# Mutating a minibinder against a bacterial protein tyrosine phosphatase

Target, a bacterial protein tyrosine phosphatase: MSEATYKILFVCMGNICRSPTAEAVFFKRLTEQNLLHKVQVDSAGTHNFHPDSPPDERSQKHALKRGYELAHLRARPVVDSDFDSFDLLLTMDWDNRALLEERCPAQHQHKIRGLAEFLQTTQAAVIPDPYYGGDQGFENVLDLIEEASEGLVKFVMHQVQR

Starting binder, 64 residues: QFDKAAFLRDFREQAARYGKNLDGDRVSEIRRSLLAAAGITIVEAYRNPDYIAFIEEIREEYRP

Structure prediction before any mutation:
Amino acid sequence: MSEATYKILFVCMGNICRSPTAEAVFFKRLTEQNLLHKVQVDSAGTHNFHPDSPPDERSQKHALKRGYELAHLRARPVVDSDFDSFDLLLTMDWDNRALLEERCPAQHQHKIRGLAEFLQTTQAAVIPDPYYGGDQGFENVLDLIEEASEGLVKFVMHQVQR
Amino acid sequence: QFDKAAFLRDFREQAARYGKNLDGDRVSEIRRSLLAAAGITIVEAYRNPDYIAFIEEIREEYRP
Repeated sequence: MSEATYKILFVCMGNICRSPTAEAVFFKRLTEQNLLHKVQVDSAGTHNFHPDSPPDERSQKHALKRGYELAHLRARPVVDSDFDSFDLLLTMDWDNRALLEERCPAQHQHKIRGLAEFLQTTQAAVIPDPYYGGDQGFENVLDLIEEASEGLVKFVMHQVQR
Repeated sequence: QFDKAAFLRDFREQAARYGKNLDGDRVSEIRRSLLAAAGITIVEAYRNPDYIAFIEEIREEYRP
């Protein structure tokens, strides 16, 4: 329970691979930094393809090997109130971003950014869809999400600290 | 003017160049290139059920 919290929503297309992975990885980073009472995280999809579904089995498998628990997460679509409720909406790729920007009220447009913006050294513009790349695709997505989460923690610490 | 048959044909031709190296970056790149060539924006594409059907078909066809 927190008075005022900083709220982050991770967004991909279906909310079964990239965005729940980002949620779980970042949640663990917040736990390690003792920030859970100042920062809240969630994830959602641009589309309602998988209502109330657990994450993709392959995402769960690869994440669990690194100590990230995803199995309890459930897919949901972005709703219009999310643009008001969250301080930052982090998209995985350009399609996610274009789709959110289309429906986002003008006063909240500044909240939409790419998760890849928080990468520290790796030069990637997006967190790619792991679906087509087999096991290596899921490992690559985890590598990018872990690195981006390190940068995101630094950013969020500046947002919530005085 | 989304033409699903033309998009499938053109996608398959470009994807064949990658073979086993096809991944999410390449799929995204091909799709965006096809939309750009047709003058279709991302938003227009995802509002079209035939484009959604195209996406579903290539996911099934290229399931690893």

The site spans a helical stretch of the target from W94 to E102, loop residues M13, H47 and F49, and a loop carrying P128, D129, Y131 and Y132. The binder meets this mix of acidic and nonpolar surface with helices 2 to 4 and its C-terminal tail. All structures and outcomes here are computed predictions, untested by experiment.

Each mutant is built on the working design, the best binder up to that point, and compared with it. Mutations always refer to the binder.

## L22M + V43A + R59K

L22 grazes target Y132 and G133, and V43 rests on target E102. R59 forms a salt bridge with target D129 and lies against Y131, with a backbone hydrogen bond. My guess from the prediction is that these mutations greatly weaken binding, and they are dropped.

No reliable pose emerges. Lysine may fail to reproduce arginine's several interactions, though the other mutations could contribute.

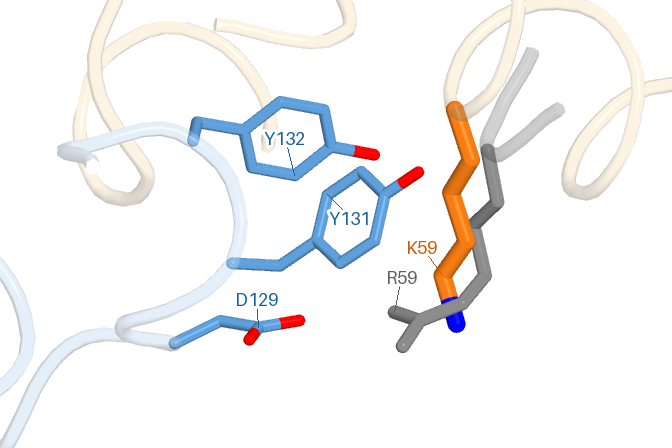
R59K near target D129, Y131 and Y132, with the old side chain gray, the new one orange and target residues blue. The close-ups each come from a single predicted structure, whose polar contacts are dashed; the text goes by what most predictions agree on, which may be fewer bonds.

## I42V + I52M + E61R

I42 in helix 3 touches target D95 and A98. In helix 4, I52 meets target F49, while E61 has no steady partner. From what the model says, the combination likely enhances binding, and it becomes the working design.

V42 and M52 keep the same partners, R61 stays free, and binder I58 gains contact with target Y132. A subtly better nonpolar fit is plausible.

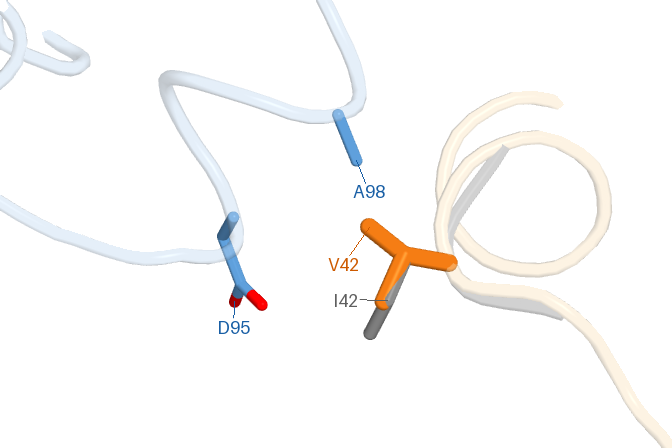
I42V beside target D95 and A98.

## D23Y + V27S + V42K

D23 brushes target Y132, V27 sits against that ring, and V42 contacts target D95 and A98. The predicted affinity trails that of the working design by a wide margin, so the mutant is set aside.

The binder's placement becomes uncertain. Serine and lysine replace two small hydrophobic contacts, which may be the cost.

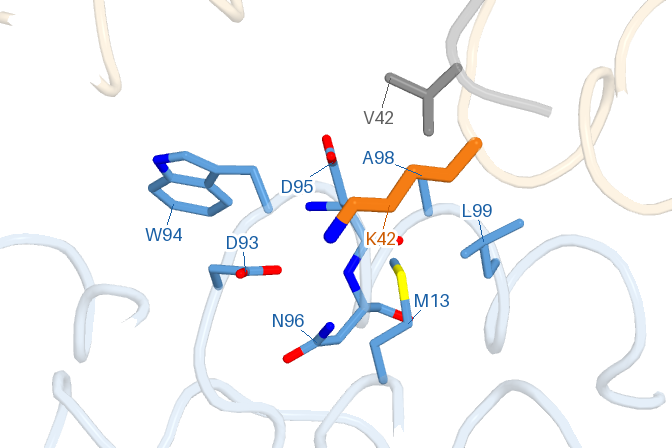
V42K laid onto the earlier design's pose, near target W94, D95, A98 and L99.

## M52I + I55L + R61E

Of these helix 4 residues, only M52 steadily touches the target, at F49. Predicted affinity turns out about unchanged, and the working design stays.

I52 still meets target F49. Binder R31 gains a salt bridge to target D95, while I58 leaves target Y132. Undoing two earlier mutations at little cost hints that I42V mattered, although I55L clouds the comparison.

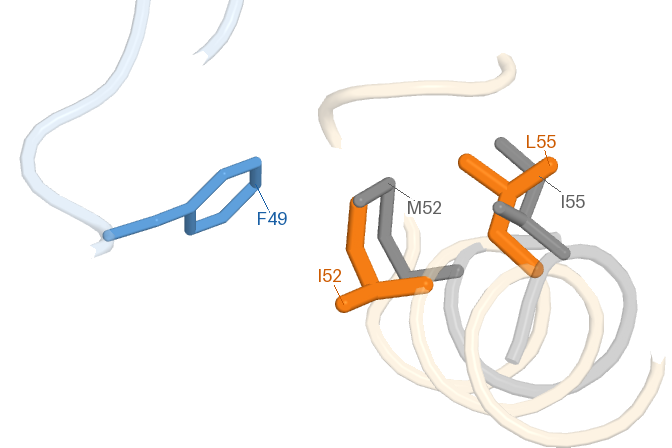
M52I and I55L with target F49.

## L22K + Y46F + R63K

Y46 nestles among target M13, H47, D95 and L99, hydrogen bonding to D95. L22 and R63 skim target Y132 and Y131, respectively. For modelled binding, the set is very harmful and is not kept.

F46 retains its neighbours but lacks the hydrogen bond, a likely cause. K63 settles on target Y131 as binder P64 leaves it, and binder R31 pairs with target D95.

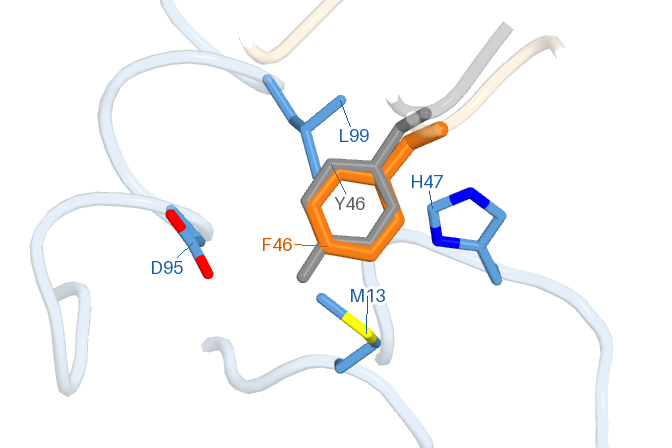
Y46F among target M13, H47, D95 and L99.

## D25L + I55L

D25 in helix 2 lies against target P128, and I55 makes no lasting target contact. My guess from the model is that the pair strengthens binding, and both mutations are carried forward.

L25 stays on target P128, whose nonpolar ring probably suits leucine better than a carboxylate. L55 remains off the target but cannot be ruled out. Binder R31 gains a salt bridge to target D95, and I58 loses target Y132.

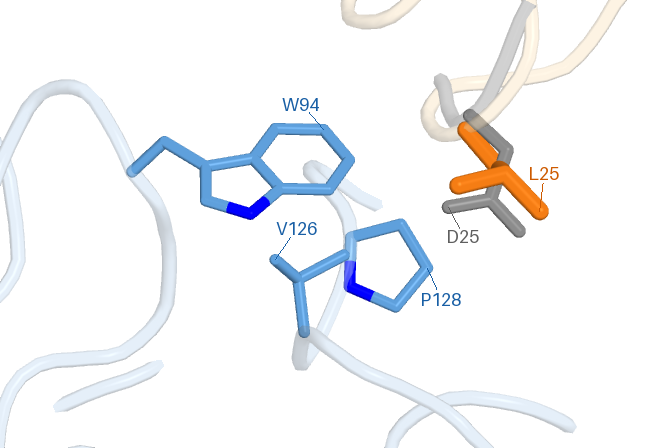
D25L near target W94, V126 and P128.

## Y46Q + E60D

Y46 contacts target M13, H47, D95 and L99, whereas E60 only just reaches target Y131. From what the model says, these mutations likely diminish binding severely, and neither is kept.

The model cannot place this binder with confidence. Glutamine can hydrogen bond, but presumably cannot replace the broad aromatic surface.

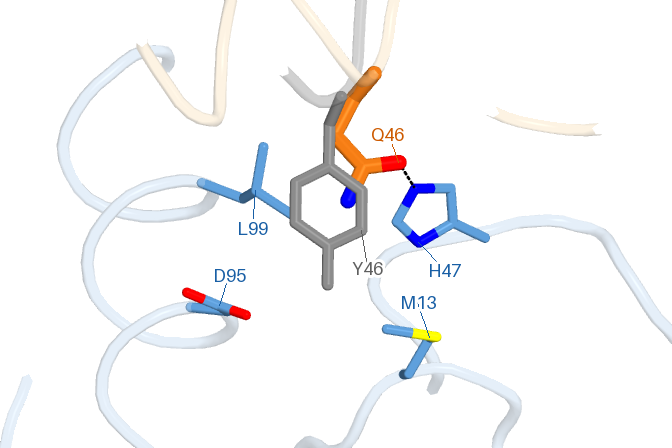
Y46Q with target M13, H47, D95 and L99.

## N21E + R26H + E56Q

N21 in a loop, R26 in helix 2 and E56 in helix 4 all lack steady target contacts. The computed affinity roughly equals that of the working design, which is retained.

The new residues also stay clear, probably explaining the tolerance, although binder L25 slips off target P128.

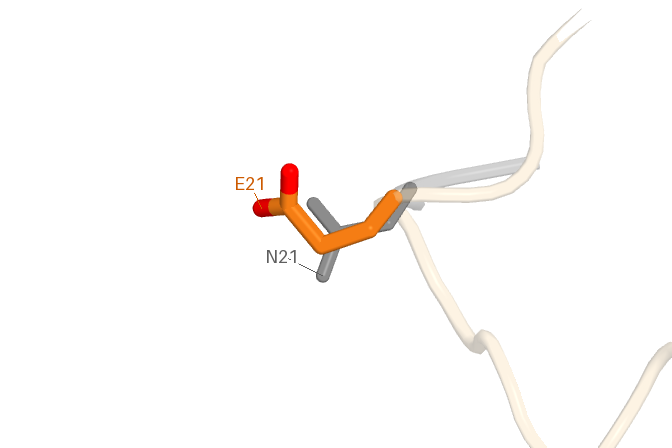
N21E, with no target residue close enough to draw.

## S28H + R31K + A37K

Along helix 2, S28 touches target W94, R31 forms a salt bridge with target D95, and A37 has no regular partner. Predicted affinity turns out higher, making this the working design.

H28 reaches target D93, W94, D95 and V126, while K31 hardly meets D95 and K37 stays free. Histidine's wider coverage may outweigh the lost salt bridge, though its effect is not isolated.

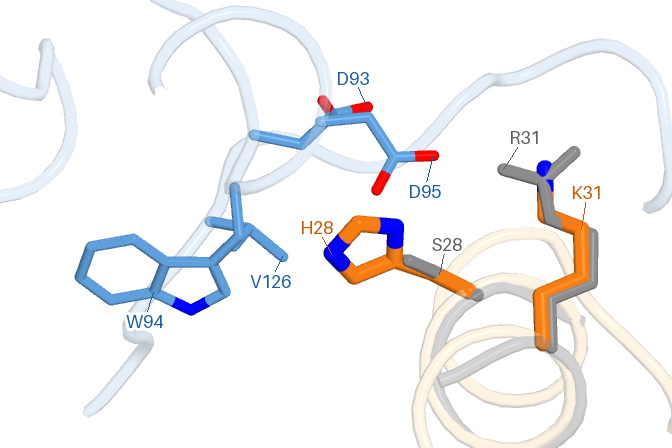
S28H and R31K beside target D93, W94, D95 and V126.

## D23E + H28I + I58Y

H28 covers target D93 to D95 and V126, while binder D23 and I58 graze target Y132. For predicted binding, the combination is strongly detrimental and is discarded.

I28 misses target V126, and Y58 leans on target Y132. Binder K31 pairs with target D95, but L25 loses target P128, and target Y131 loses both binder P64 and the R59 hydrogen bond. The bulkier Y58 may disturb that end of the interface.

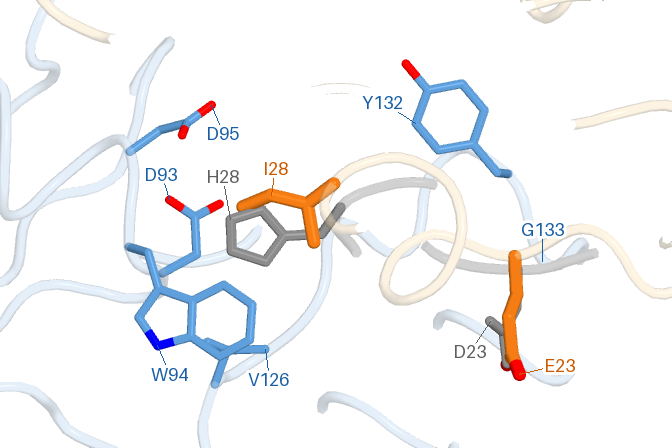
H28I and D23E with target D93, W94, D95, V126 and Y132.

## L25V + V27T + R63M

L25 rests on target P128 and V27 on target Y132, with R63 brushing target Y131. My guess from the prediction is that this set weakens binding substantially, so it is dropped.

V25 and T27 keep those partners, and binder H28 gains a hydrogen bond to the target W94 backbone. M63 moves onto target Y131, which loses binder P64 and the R59 hydrogen bond, possibly a poor trade.

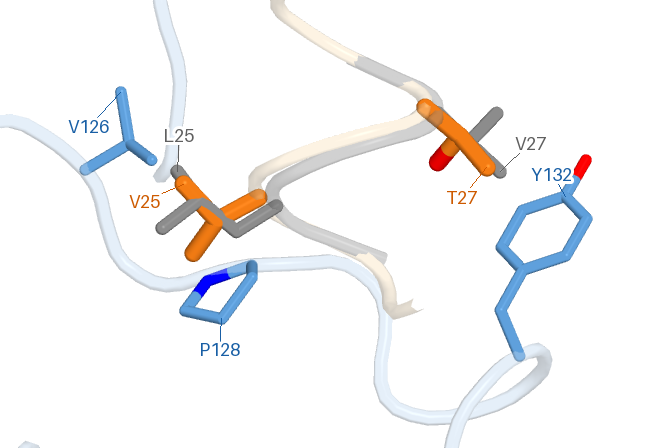
L25V and V27T near target V126, P128 and Y132.

## V43N + R63M + P64M

V43 contacts target E102. In the tail, R63 skims target Y131, and P64 lies against target Y131, Y132 and G134. From what the model says, the mutations likely diminish binding sharply, and none is kept.

N43 stays by target E102. M63 touches target Y131, and M64 makes a backbone-to-backbone hydrogen bond with it. However, binder R59 loses its hydrogen bond and M52 leaves target F49. Proline's rigidity may help seat helix 4.

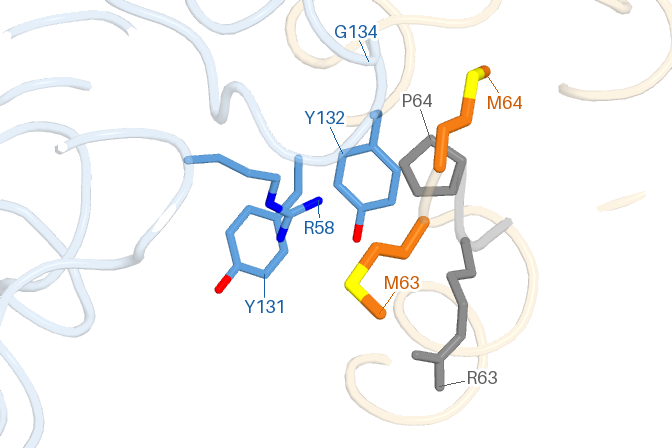
P64M and R63M with target R58, Y131, Y132 and G134.

## G24M + H28Y

G24 sits at the edge of target P128, D129 and Y132, and H28 covers the patch around target W94. The modelled affinity falls far below that of the working design, which stands.

M24 spreads along the target from P128 to V141, and binder L25 loses P128. Y28 hydrogen bonds to the target W94 backbone but leaves D95, which pairs with binder R32. The added contacts do not explain the decline, though crowding is possible.

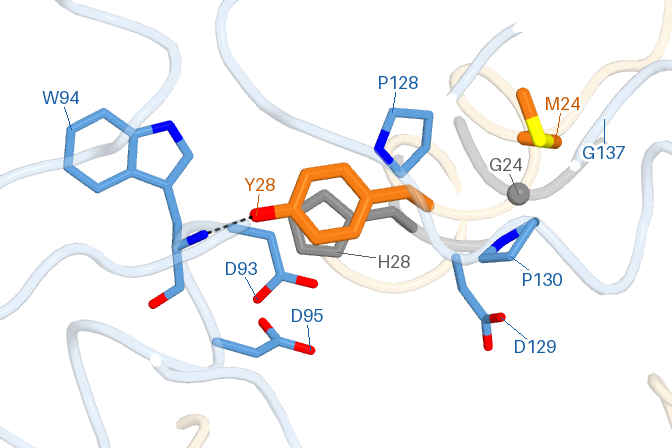
G24M and H28Y near target D93, W94, D95, P128 and D129.

## H28F + I58W + R63Y

H28 contacts target D93 to D95 and V126. Binder I58 and R63 lightly touch target Y132 and Y131, respectively. Predicted affinity turns out much lower, and the mutant is set aside.

F28 loses target D95. W58 takes up target Y132, and Y63 meets target Y131 and hydrogen bonds to target R58. Binder P64 loses both tyrosines and R59 its hydrogen bond, suggesting that the new rings displace better contacts.

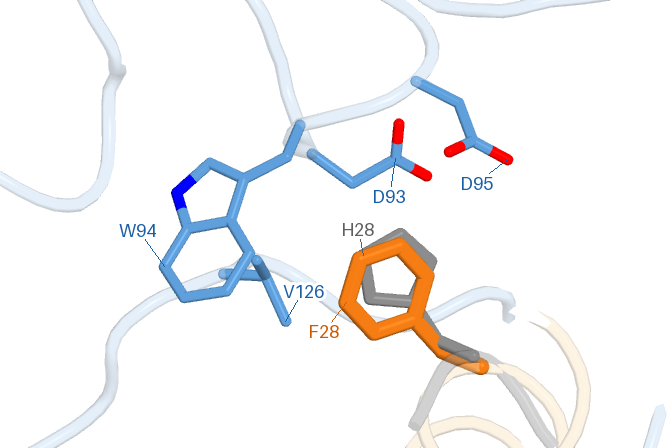
H28F beside target D93, W94, D95 and V126.

## V42R + V43Y + Y62W

V42 lies on target D95 and A98, V43 on target E102, and Y62 on target Y132. For computed binding, these mutations are very damaging and are not adopted.

No dependable bound arrangement appears. All three side chains grow, and helix 3 may lack room for the extra bulk against the target helix.

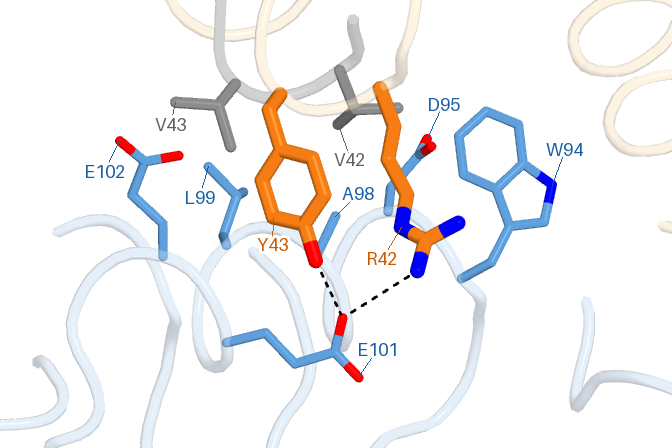
V42R and V43Y facing target D95, A98, L99 and E102.

## Y18L + H28S + M52V

Y18 in helix 1 has no steady target contact, H28 spans the patch around target W94, and M52 meets target F49. My guess from the model is that the set weakens binding, so it is dropped.

S28 touches only target W94, and V52 falls short of F49. Binder E29 gains target W94 and K31 pairs with target D95, apparently too little to offset the shorter side chains.

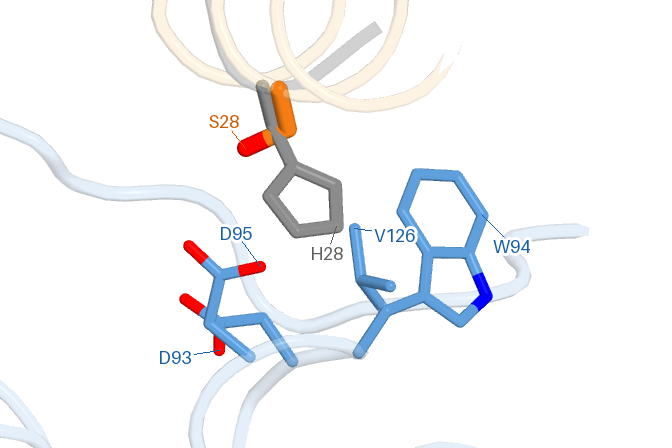
H28S with target D93, W94, D95 and V126.

## H28W + R32P + V43A

H28 and R32 both touch target W94, and V43 touches target E102. From what the model says, this combination likely diminishes binding greatly, and it is discarded.

The pose is unresolved. Proline lacks a backbone NH and may distort helix 2, although bulky W28 or small A43 could also be responsible.

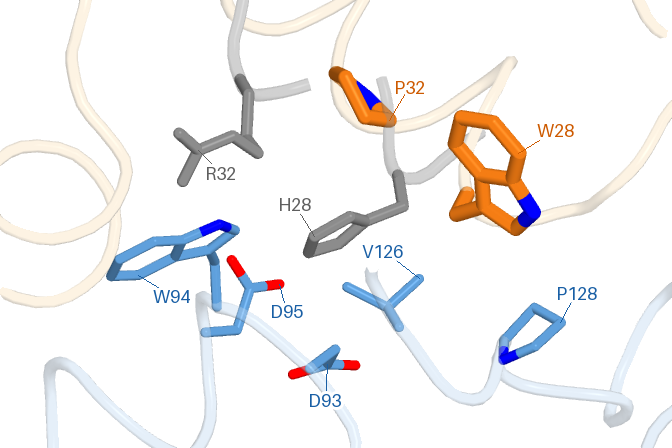
H28W and R32P near target D93, W94, D95, V126 and P128.

## H28K + Y46R

H28 and Y46 both contact target D95, with Y46 also meeting target M13, H47 and L99. The expected affinity lags far behind that of the working design, which is retained.

The model finds no convincing pose. Despite the nearby target acids, flexible cations seem poor substitutes for this pair of rings.

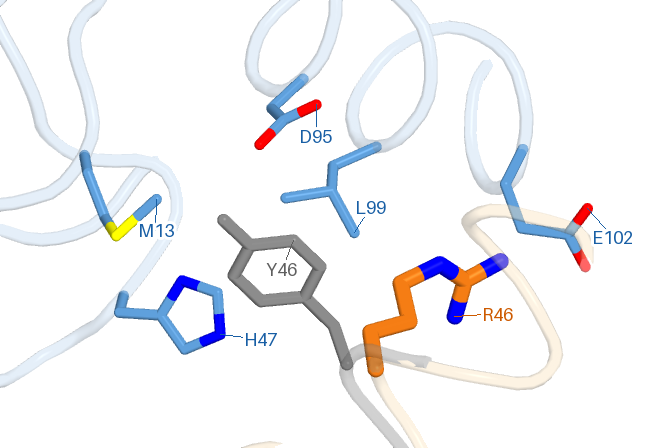
Y46R laid onto the earlier design's pose, among target M13, H47, D95, L99 and E102.

## L25D + H28E + Y46F

L25 rests on target P128, H28 covers the patch around target W94, and Y46 hydrogen bonds to target D95. Predicted affinity turns out far lower, and the mutations are dropped.

D25 still touches target P128, and binder K31 pairs with target D95. E28 puts negative charge beside target D93 and D95, while F46 loses the hydrogen bond. Both changes probably contribute.

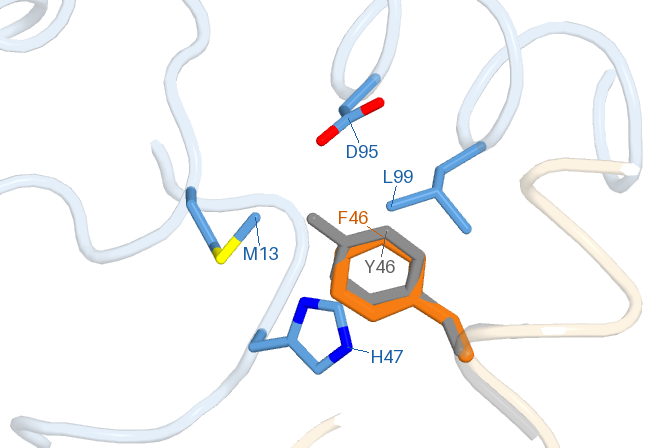
Y46F against target M13, H47, D95 and L99.

## The resulting design and the target's preferences

The best design carries D25L + S28H + R31K + A37K + I42V + I52M + I55L + E61R. It is predicted to bind far better than the starting binder, with a confidently modelled interface.

Final sequence: QFDKAAFLRDFREQAARYGKNLDGLRVHEIKRSLLAKAGITVVEAYRNPDYMAFLEEIRERYRP

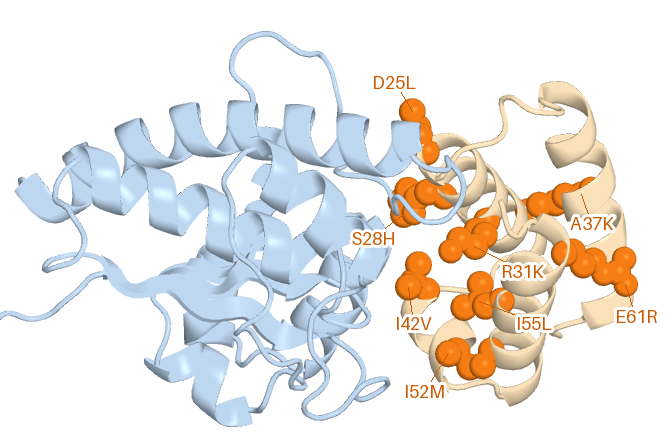
The final complex, with the target pale blue, the binder pale orange and side chains that differ from the start as orange spheres.

Because the mutations come in groups, preferences at single positions are inferences. In helix 2, the predictions favor leucine at 25 on target P128, valine at 27 on target Y132, and histidine at 28, a compact polar ring beside target W94 and its flanking aspartates. Binder R32 also rests on W94.

In helix 3, they favor small hydrophobic side chains at 42 and 43, and tyrosine at 46 for both its ring and its hydrogen bond to target D95. Binder R47 pairs with target E102, though no mutant tests it. Further along, they favor methionine or isoleucine at 52 to reach target F49, arginine at 59 for target D129 and Y131, and binder Y62 and P64 against the target's tyrosine loop.

The predictions disfavor negative charge at 28, extra bulk at 24, 42, 43 or 58, proline within helix 2, and tail changes that loosen binder R59 or P64 from target Y131. Preserving those established contacts appears to matter more than adding new ones.